# Mutating a nanobody against a fission yeast tRNA methyltransferase

The target was tRNA (carboxymethyluridine(34)-5-O)-methyltransferase from Schizosaccharomyces pombe, and the binder was a 122-residue nanobody.

Target sequence: MEIEYENEYVHQVYDKIATHFSDTRYKPWPVVEKFLKSLPLGSVGVDIGCGNGKYQKVNPNVYMIGSDRCVKLVKIASNLGPMVISDGLHVPHPSNRFDFALSIAVIHHFSNENRRLQAVQEVLRPLVKGGKALFFVWALEQKNSRRGFSEDGPQDVYVPWILKRQYEYPNAKPEELKGHDPAENIAYQRYYHLFRKGELNELVETAGGSILEHGYDRDNWWVIAEKN

Starting nanobody: QVQLVESGGALVQPGGSLRLSCAASGFNVPRSMMRWYRQAPGKEREWVATISRGGSLMAYEDSVKGRFTISRDDARNTVYLQMNSLKPEDTAVYYCAKLDAFYRRVDEVISWGQGTQVTVSS

In silico complex, binder last:
């Protein structure tokens, strides 16, 4: 079942890597930062799949509720702002209530096209008419990919996360880790759907949204959509 | 010359059904994203349903899910909206629309039909 597949290759993996993942994900991406800073004073929004909440403090003039399925990430994020544990397909917000939404590096973890469409719809649903959403997904067309991703490769892939030894042994002192062979680190496989050029745009438009802006940044496709 | 001609609108009782048609010419429906919109008197035009290029994905506005079905007939270059369990709040002019660019801003051209009136009343 697609739910059980995502549980094994996405959710359980993030449970294992949460702290390591959080420590590598602290710097706001420029496109996301620009989007948030362009919002009117007093805007109210949601960050769906917020991870460690790294976007929570980017614009102090807005109110943003984060959510993520990973409890460990939500605990970290809750130190930065209001948070909820939730599934990205069942976001606990009423329809037509929010000015903006973020979905950053989330949609590509859904295992089939209908579930990705549902996830996009669930990002747009809480928005008021005219509300704006920013989506980011990993691109298939990666120009400098160390992993060899290109337009000629498969879209559905497993992407390893190599857990550094300090996160496997969090109480170890640095000298106790000295001389460790990195080749012995545990590798967790994460499912990704790598998006072709235009595929995210088509999902957003199929979901009833309108494209305001779109682009490519750091091996991601991104879209700013308006709710109809 | 892109043309969209909606038909099938009628007066119908609550609980009834209608099938709207959108005959398209000047472009290829299977290669275009097609939508239905509706506009009630004094209201803004609102999105109702979308069928993706190639027809593999369909999405609906929440109030019509489970009651309305978008489909197409590639041989006839025609898009349909099957409307079941009709309610008075479904009363509106229904428009077919064509979207065919992946990377356009919202201000790019959307081609519209002239609309067909659906009235649901006893």
């Amino acid at each position: 079942m697609e739910i059980e597949y995502e549980n094994e290759y996405v959710h359980q993996v993030y449970d294992k890597i949460a702290t390591h993942f959080s420590d590598t994900r602290y710097k706001p991406w420029p496109v996301v930062e620009k989007f948030l800073k362009s919002l009117p004073l007093g805007s109210v929004g949601v960050d769906i799949g917020c991870g460690n909440g790294k976007y929570q403090k980017v614009n102090p003039n807005v109110y943003m509720i984060g959510s993520d399925r990973c409890v460990k990430l939500v605990k970290i994020a809750s130190n930065l702002g209001p948070m909820v544990i939730s599934d990205g397909l069942h976001v606990p917000h009423p329809s037509n209530r929010f000015d903006f939404a973020l979905s950053i590096a989330v949609i590509h973890h859904f295992s089939n096209e209908n579930r990705r469409l549902q996830a996009v719809q669930e990002v747009l649903r809480p928005l008021v008419k005219g509300g704006k959403a920013l989506f980011f997904v990993w691109a298939l067309e990666q120009k400098n990919s160390r992993r060899g991703f290109s337009e000629d490769g498969p879209q559905d892939v497993y992407v390893p996360w190599i857990l550094k030894r300090q996160y496997e042994y969090p109480n170890a002192k640095p000298e106790e880790l000295k001389g460790h062979d990195p080749a012995e680190n545990i590798a967790y496989q994460r499912y990704y759907h790598l998006f072709r050029k235009g595929e995210l745009n088509e999902l957003v438009e199929t979901a009833g949204g309108s494209i305001l802006e779109h682009g490519y940044d750091r091996d991601n496709w991104w879209v700013i959509a308006e709710k109809n | 010359q892109v043309q969209l001609v909606e038909s099938g609108g009628a007066l119908v009782q609550p609980g009834g059904s209608l099938r709207l048609s959108c005959a398209a010419s000047g472009f290829n429906v299977p290669r275009s994203m097609m939508r239905w919109y509706r506009q009630a008197p004094g209201k803004e035009r609102e999105w109702v349903a979308t069928i993706s290029r190639g027809g593999s994905l369909m999405a609906y506005e929440d109030s019509v899910k489970g009651r309305f079905t978008i489909s197409r007939d590639d041989a006839r270059n025609t898009v349909y909206l099957q409307m079941n369990s009709l309610k008075p709040e479904d009363t509106a002019v229904y428009y077919c629309a064509k979207l065919d660019a992946f990377y356009r801003r919202v201000d790019e051209v959307i081609s519209w039909g002239q609309g067909t009136q659906v009235t649901v009343s006893s």

The target site considered here comprised helical residues around Leu117 and from Asn201 to Ala207, the strand residues Ile211, Leu212 and His214, and nearby loops. Numbering is sequential along each chain and follows no antibody scheme. All structures and outcomes were computed, not measured in an assay.

Each mutant was made from the reference, the best design so far. The first reference was the starting nanobody, which had no reliable placement on the target.

## A101L and Y103L

Leucines replaced Ala101 and Tyr103 in the binder's CDR3, neither of which had established contacts. Predicted binding was equivalent to that of the reference. The placement stayed uncertain, and the mutations were not kept.

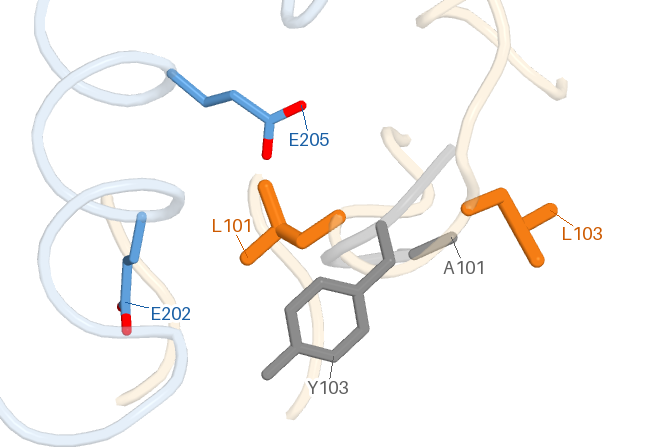
Y103L and A101L near target Glu202 and Glu205, with the old binder overlaid on the new pose, old side chains gray, new ones orange and target residues blue. Throughout, dashed lines are the polar contacts of just the one model drawn; the text counts only contacts that most of the models share.

## L57F and Y103N

Binder Leu57 in CDR2 became aromatic, while Tyr103 became a smaller, polar asparagine. Neither had a known partner. The expected effect on affinity was detrimental, and no dependable structure showed why.

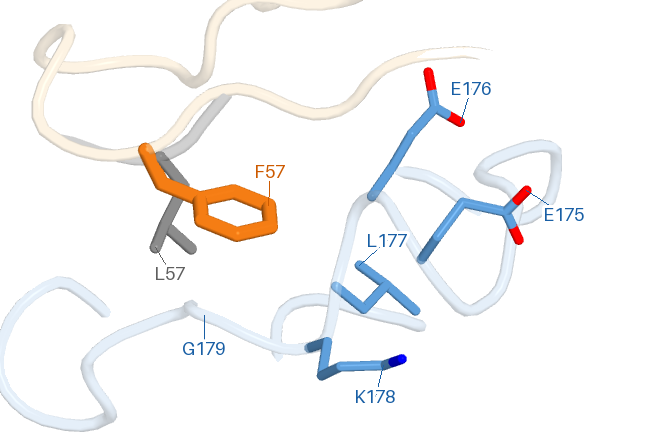
L57F near target Glu175 to Gly179, with the old binder overlaid on the new pose.

## T50S and S56Y

In the binder's CDR2, where contacts were undefined, Thr50 lost a methyl group and Ser56 gained an aromatic ring. Introducing the pair was expected to weaken binding. The geometry was too uncertain to implicate either mutation.

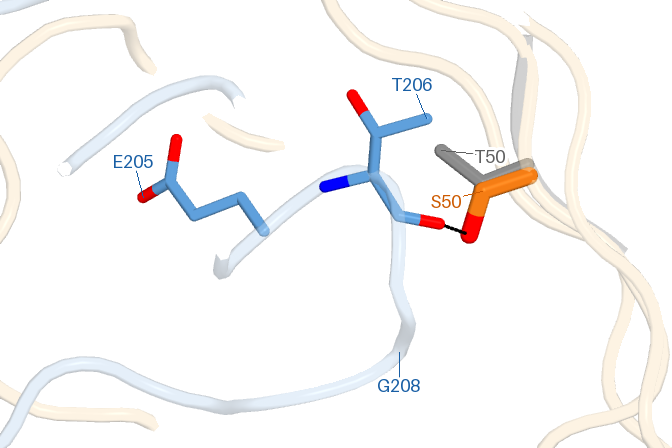
T50S beside target Glu205, Thr206 and Gly208.

## R35H and R104Y

Two binder arginines without assigned partners, Arg35 in CDR1 and Arg104 in CDR3, were replaced, reducing the positive charge. The mutations were predicted to weaken binding, and the complex remained unresolved.

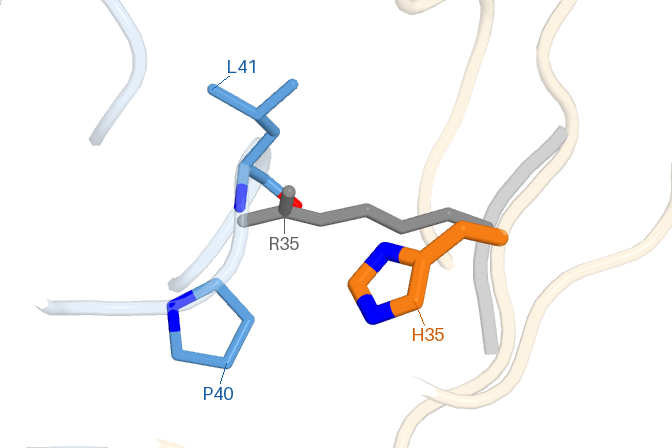
R35H near target Pro40 and Leu41, with the old binder superimposed.

## M33L and V106P

Binder Met33 in CDR1 became a branched leucine, and Val106 in CDR3 a backbone-restricting proline. Their earlier contacts were unknown. Versus the reference, this mutant was modelled as an equally good binder. It found no settled position and was set aside.

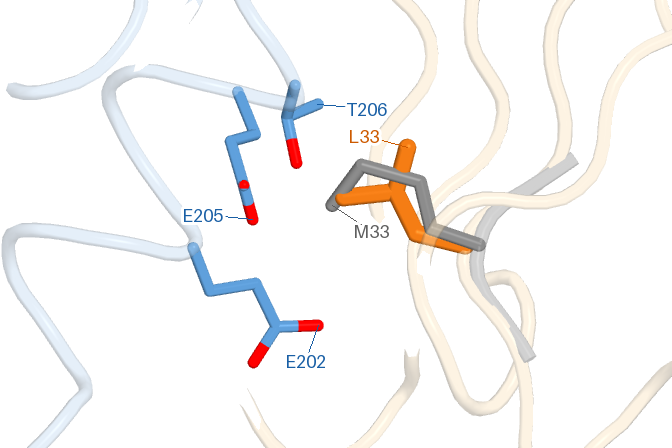
M33L beside target Glu202, Glu205 and Thr206.

## M33N and R35Y

The binder's CDR1, still without defined contacts, received an amide in place of Met33 and a phenol in place of Arg35. Computed affinity decreased relative to the reference, with no trustworthy interface to explain it.

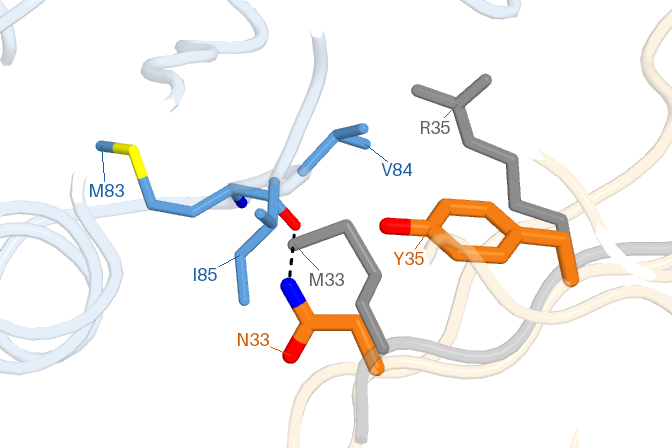
R35Y and M33N near target Met83, Val84 and Ile85, with the old binder superimposed.

## R53S and V106S

Serines replaced the binder's charged Arg53 in CDR2 and hydrophobic Val106, whose partners were undetermined. The prediction came out worse than for the reference. The structure was again too doubtful to interpret.

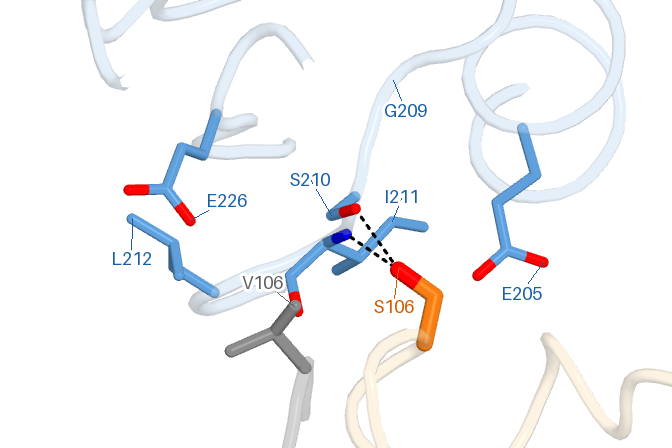
V106S near target Glu205, Ile211 and Leu212.

## L57Q and F102R

Hydrophobic Leu57 and Phe102 of the binder, neither reliably placed, became polar and charged respectively. The modelled effect on affinity was unfavorable. Losing nonpolar surface may have mattered, but there were no contacts to support that reading.

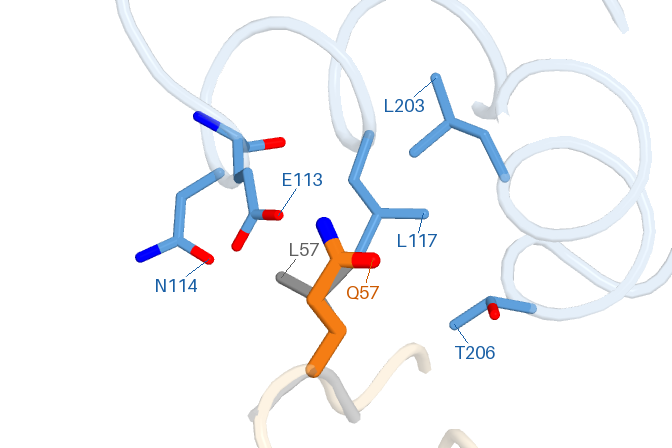
L57Q near target Glu113, Asn114 and Leu117.

## M58F and V106W

Large aromatics replaced binder Met58 in CDR2 and Val106, both lacking assigned contacts. With these introduced, binding was expected to stay about the same. The added bulk did not settle the placement, and the starting design remained the reference.

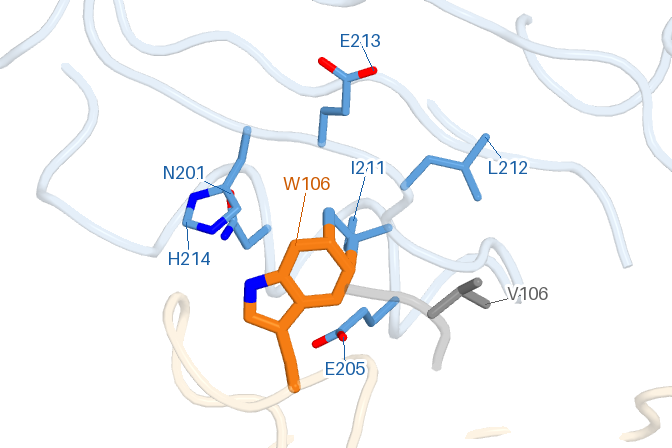
V106W near target Glu205, Ile211 and His214, with the old binder superimposed.

## M33L and F102P

Binder Met33 became leucine and Phe102 in CDR3 became proline, again from positions without known partners. The pair was predicted to strengthen binding greatly, and this mutant became the reference.

A well-defined complex appeared, in which binder Leu33 lay against target Glu205 and binder Pro102 grazed target Asn201 and Glu205. Proline may have restricted CDR3 to a shape that fitted this helix. M33L had brought no gain alongside V106P, which pointed toward Pro102 or the combination, but neither mutation was tested alone.

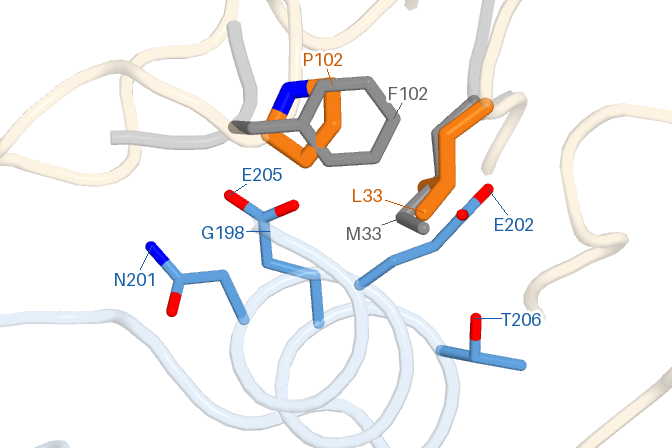
M33L and F102P beside target Asn201, Glu202, Glu205 and Thr206.

## A59Y and R105T

Binder Ala59 in CDR2, nestled against target Leu117 and Thr206, became tyrosine. Binder Arg105, which brushed target Ile211 and Leu212, became threonine. Versus the reference, this mutant was predicted to be much the weaker binder.

The defined placement vanished. Tyrosine plausibly overfilled a space suited to a methyl group, although R105T could have contributed.

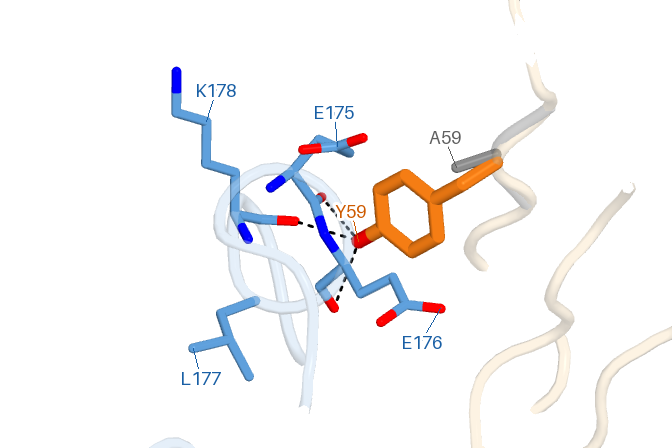
A59Y near target Glu175 to Lys178, with the old binder superimposed.

## R35K and P102H

Lysine replaced binder Arg35, which had hydrogen-bonded to the backbone of target Glu205 and Gly209 and rested on Gly208. Histidine replaced binder Pro102, in light contact with target Asn201 and Glu205. Computed affinity fell sharply relative to the reference.

No reliable interface survived. Lysine keeps the charge but lacks arginine's broad array of hydrogen-bond donors, and histidine releases proline's backbone restraint. Either could have caused the loss.

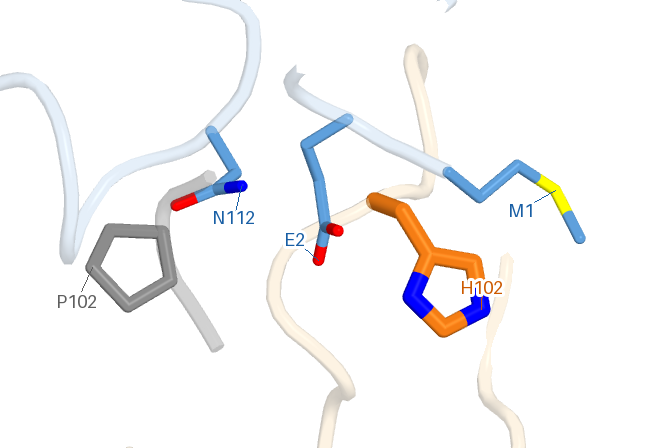
P102H near target Met1, Glu2 and Asn112, with the old binder superimposed.

## A59E and Y103E

Glutamates replaced binder Ala59, which sat against target Leu117 and Thr206, and binder Tyr103, which lay on target Gly198. Predicted binding was far worse than for the reference.

The nanobody again lost its defined position. Pressing a carboxylate against a leucine would be costly, and both substitutions tried at position 59 fitted a need for something small, though each had a companion mutation.

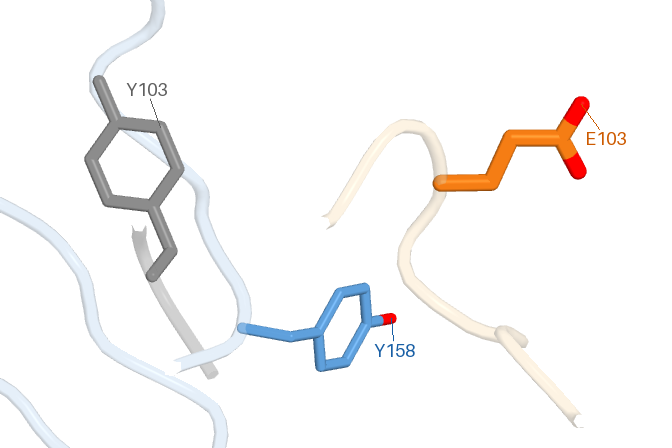
Y103E near target Tyr158, with the old binder superimposed.

## Y103E and D107P

Binder Tyr103, resting on target Gly198, became glutamate, while binder Asp107, which had no consistent target partner, became proline. The expected effect on affinity was beneficial, and both mutations entered the reference.

Binder Glu103 made a backbone hydrogen bond with target Asn201. Pro107 found no steady partner, but neighboring binder Glu108 now lay on target Ser210, close to the like-charged target Glu205. The gain may have come from a reshaped CDR3. Since Y103E was tolerated here, A59E was the likelier cause of the previous loss.

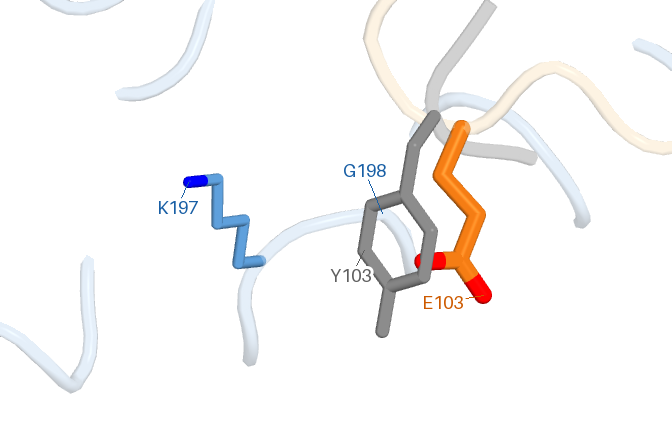
Y103E beside target Lys197 and Gly198.

## R105S and E108S

Serines replaced binder Arg105, which now skimmed target His214, and binder Glu108, which sat by target Ser210 and Glu205. Introducing them was expected to improve binding, and the mutant became the reference.

Binder Ser108 hydrogen-bonded to target Glu205, while Ser105 made no lasting contact. Binder Pro102 settled against target Glu205 and Ile211, and binder Val106 against target Leu212. Exchanging charge repulsion for a hydrogen bond was a plausible explanation, though removing the bulky arginine may also have let the loop approach.

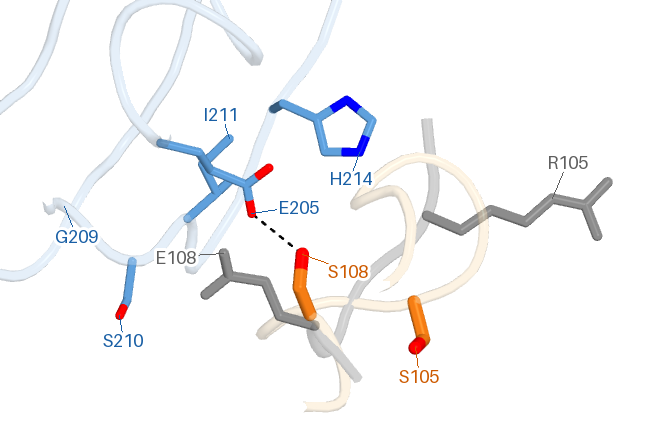
E108S and R105S near target Glu205, Ser210 and His214.

## V106I and P107W

Binder Val106, seated on target Ile211 and Leu212, grew to isoleucine. Binder Pro107, at the fringe of the same pair, became tryptophan. The mutations were predicted to weaken binding.

Ile106 met target Ile211 and His214, and Trp107 covered target Asn201, Glu202 and Glu205. Binder Arg35 gained a salt bridge to target Glu205, but binder Thr50 and Arg53 lost their hydrogen bonds to target Thr206 and Glu202 respectively. Binder Ala59 slid from target Thr206 to Ala207. The extra CDR3 bulk apparently made new contacts at the expense of the CDR2 fit.

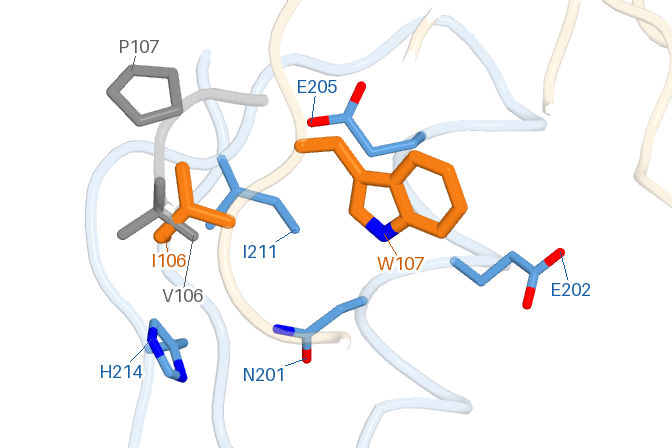
V106I and P107W near target Asn201, Glu205, Ile211 and His214, with the old binder superimposed.

## M58T and V106G

Binder Met58, only glancing target Leu117, became threonine, and binder Val106 lost the side chain that lay on target Ile211 and Leu212. Versus the reference, this was modelled as the weaker binder.

Thr58 kept the faint contact, while Gly106 merely brushed the target strand. Binder Pro102 shifted from target Glu205 and Ile211 to His214, and framework Glu44 and Arg45 gained contacts with target Lys129. Lost hydrophobic packing and a looser loop probably outweighed those additions, although a cost from M58T was not excluded.

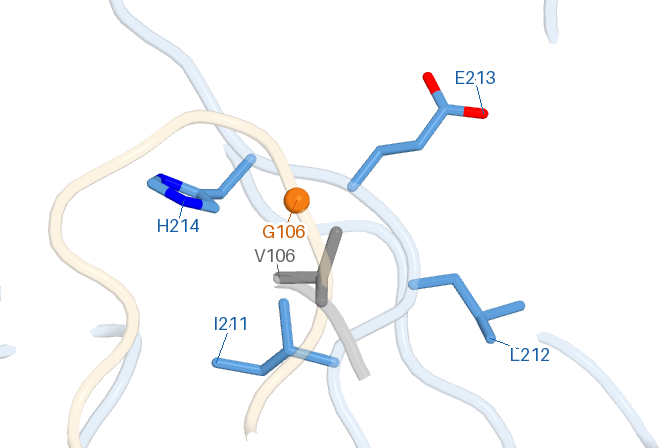
V106G beside target Ile211 to His214.

## M58T and P102S

Binder Met58, at the edge of target Leu117, again became threonine. Serine replaced binder Pro102, which had fitted against target Asn201, Glu205 and Ile211 and made a backbone hydrogen bond with His214. Computed affinity decreased relative to the reference.

Ser102 hydrogen-bonded to target Asn201 and Glu205 and still met Ile211, but the His214 bond disappeared and binder Ala59 left target Thr206. New polar bonds seemingly could not replace proline's shape and rigidity. However, M58T was shared with the previous mutant and might have contributed to both losses.

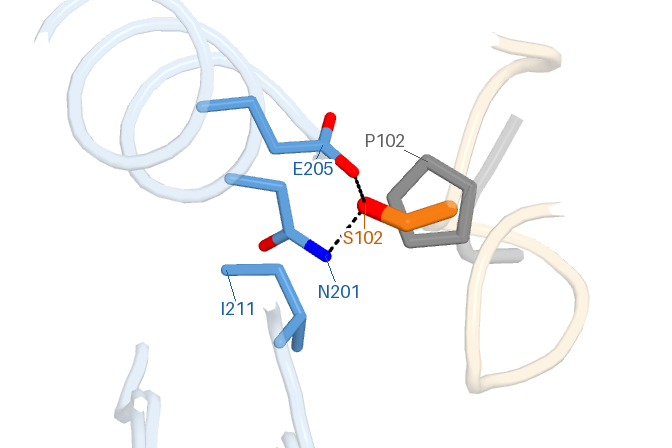
P102S beside target Asn201, Glu205 and Ile211.

## T50Q and V106A

Glutamine replaced binder Thr50, which had rested on target Thr206 and hydrogen-bonded to its backbone. Alanine replaced binder Val106 over target Ile211 and Leu212. The prediction was far worse than for the reference.

The complex was no longer well defined. Glutamine was probably too long to reproduce threonine's close hydrogen bond. The milder loss with glycine at position 106 suggested a large role for T50Q, without isolating it.

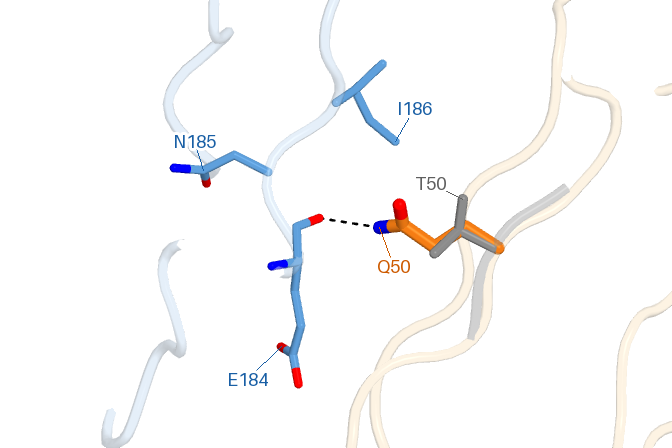
T50Q near target Glu184, Asn185 and Ile186, with the old binder superimposed.

## M33L, F102P, Y103E, R105S, D107P and E108S together

The best design carried these six mutations. It had a confidently modelled interface and was predicted to bind far better than the starting nanobody.

Final nanobody: QVQLVESGGALVQPGGSLRLSCAASGFNVPRSLMRWYRQAPGKEREWVATISRGGSLMAYEDSVKGRFTISRDDARNTVYLQMNSLKPEDTAVYYCAKLDAPERSVPSVISWGQGTQVTVSS

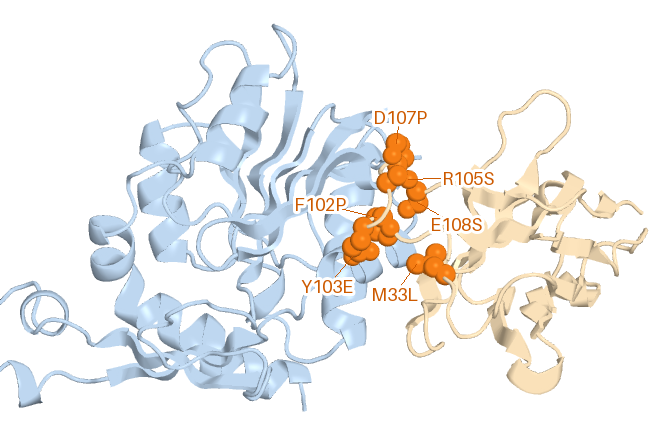
The whole final complex, with the target pale blue, the binder pale orange and side chains that differ from the start as orange spheres.

The predictions favored a binder that surrounded target Glu205 and the end of its helix. Binder Leu33 and Pro102 supplied compact nonpolar packing, Ser108 a small neutral hydrogen-bond donor, and Arg35 bonds to the target backbone. In CDR3, Glu103 hydrogen-bonded to target Asn201, and Val106 offered a modest hydrophobic side chain to target Ile211 and Leu212.

In CDR2, the favored residues were a short, hydroxyl-bearing Thr50 and a small Ala59 against target Thr206. Binder Leu57 covered target Glu113, Asn114 and Leu117, and binder Arg53 engaged target Glu202. From the framework, Trp47 lay over target Ala207 and Gly208, and Glu44 formed a salt bridge with target Lys129.

Because mutations came in pairs, preferences at single positions remained inferences. With that limit, the predictions argued against bulk or charge at binder position 59, a longer side chain at 50, an acid at 108, and replacing Arg35 or Pro102. They also disfavored shrinking Val106 or enlarging positions 106 and 107 together, even where new contacts formed.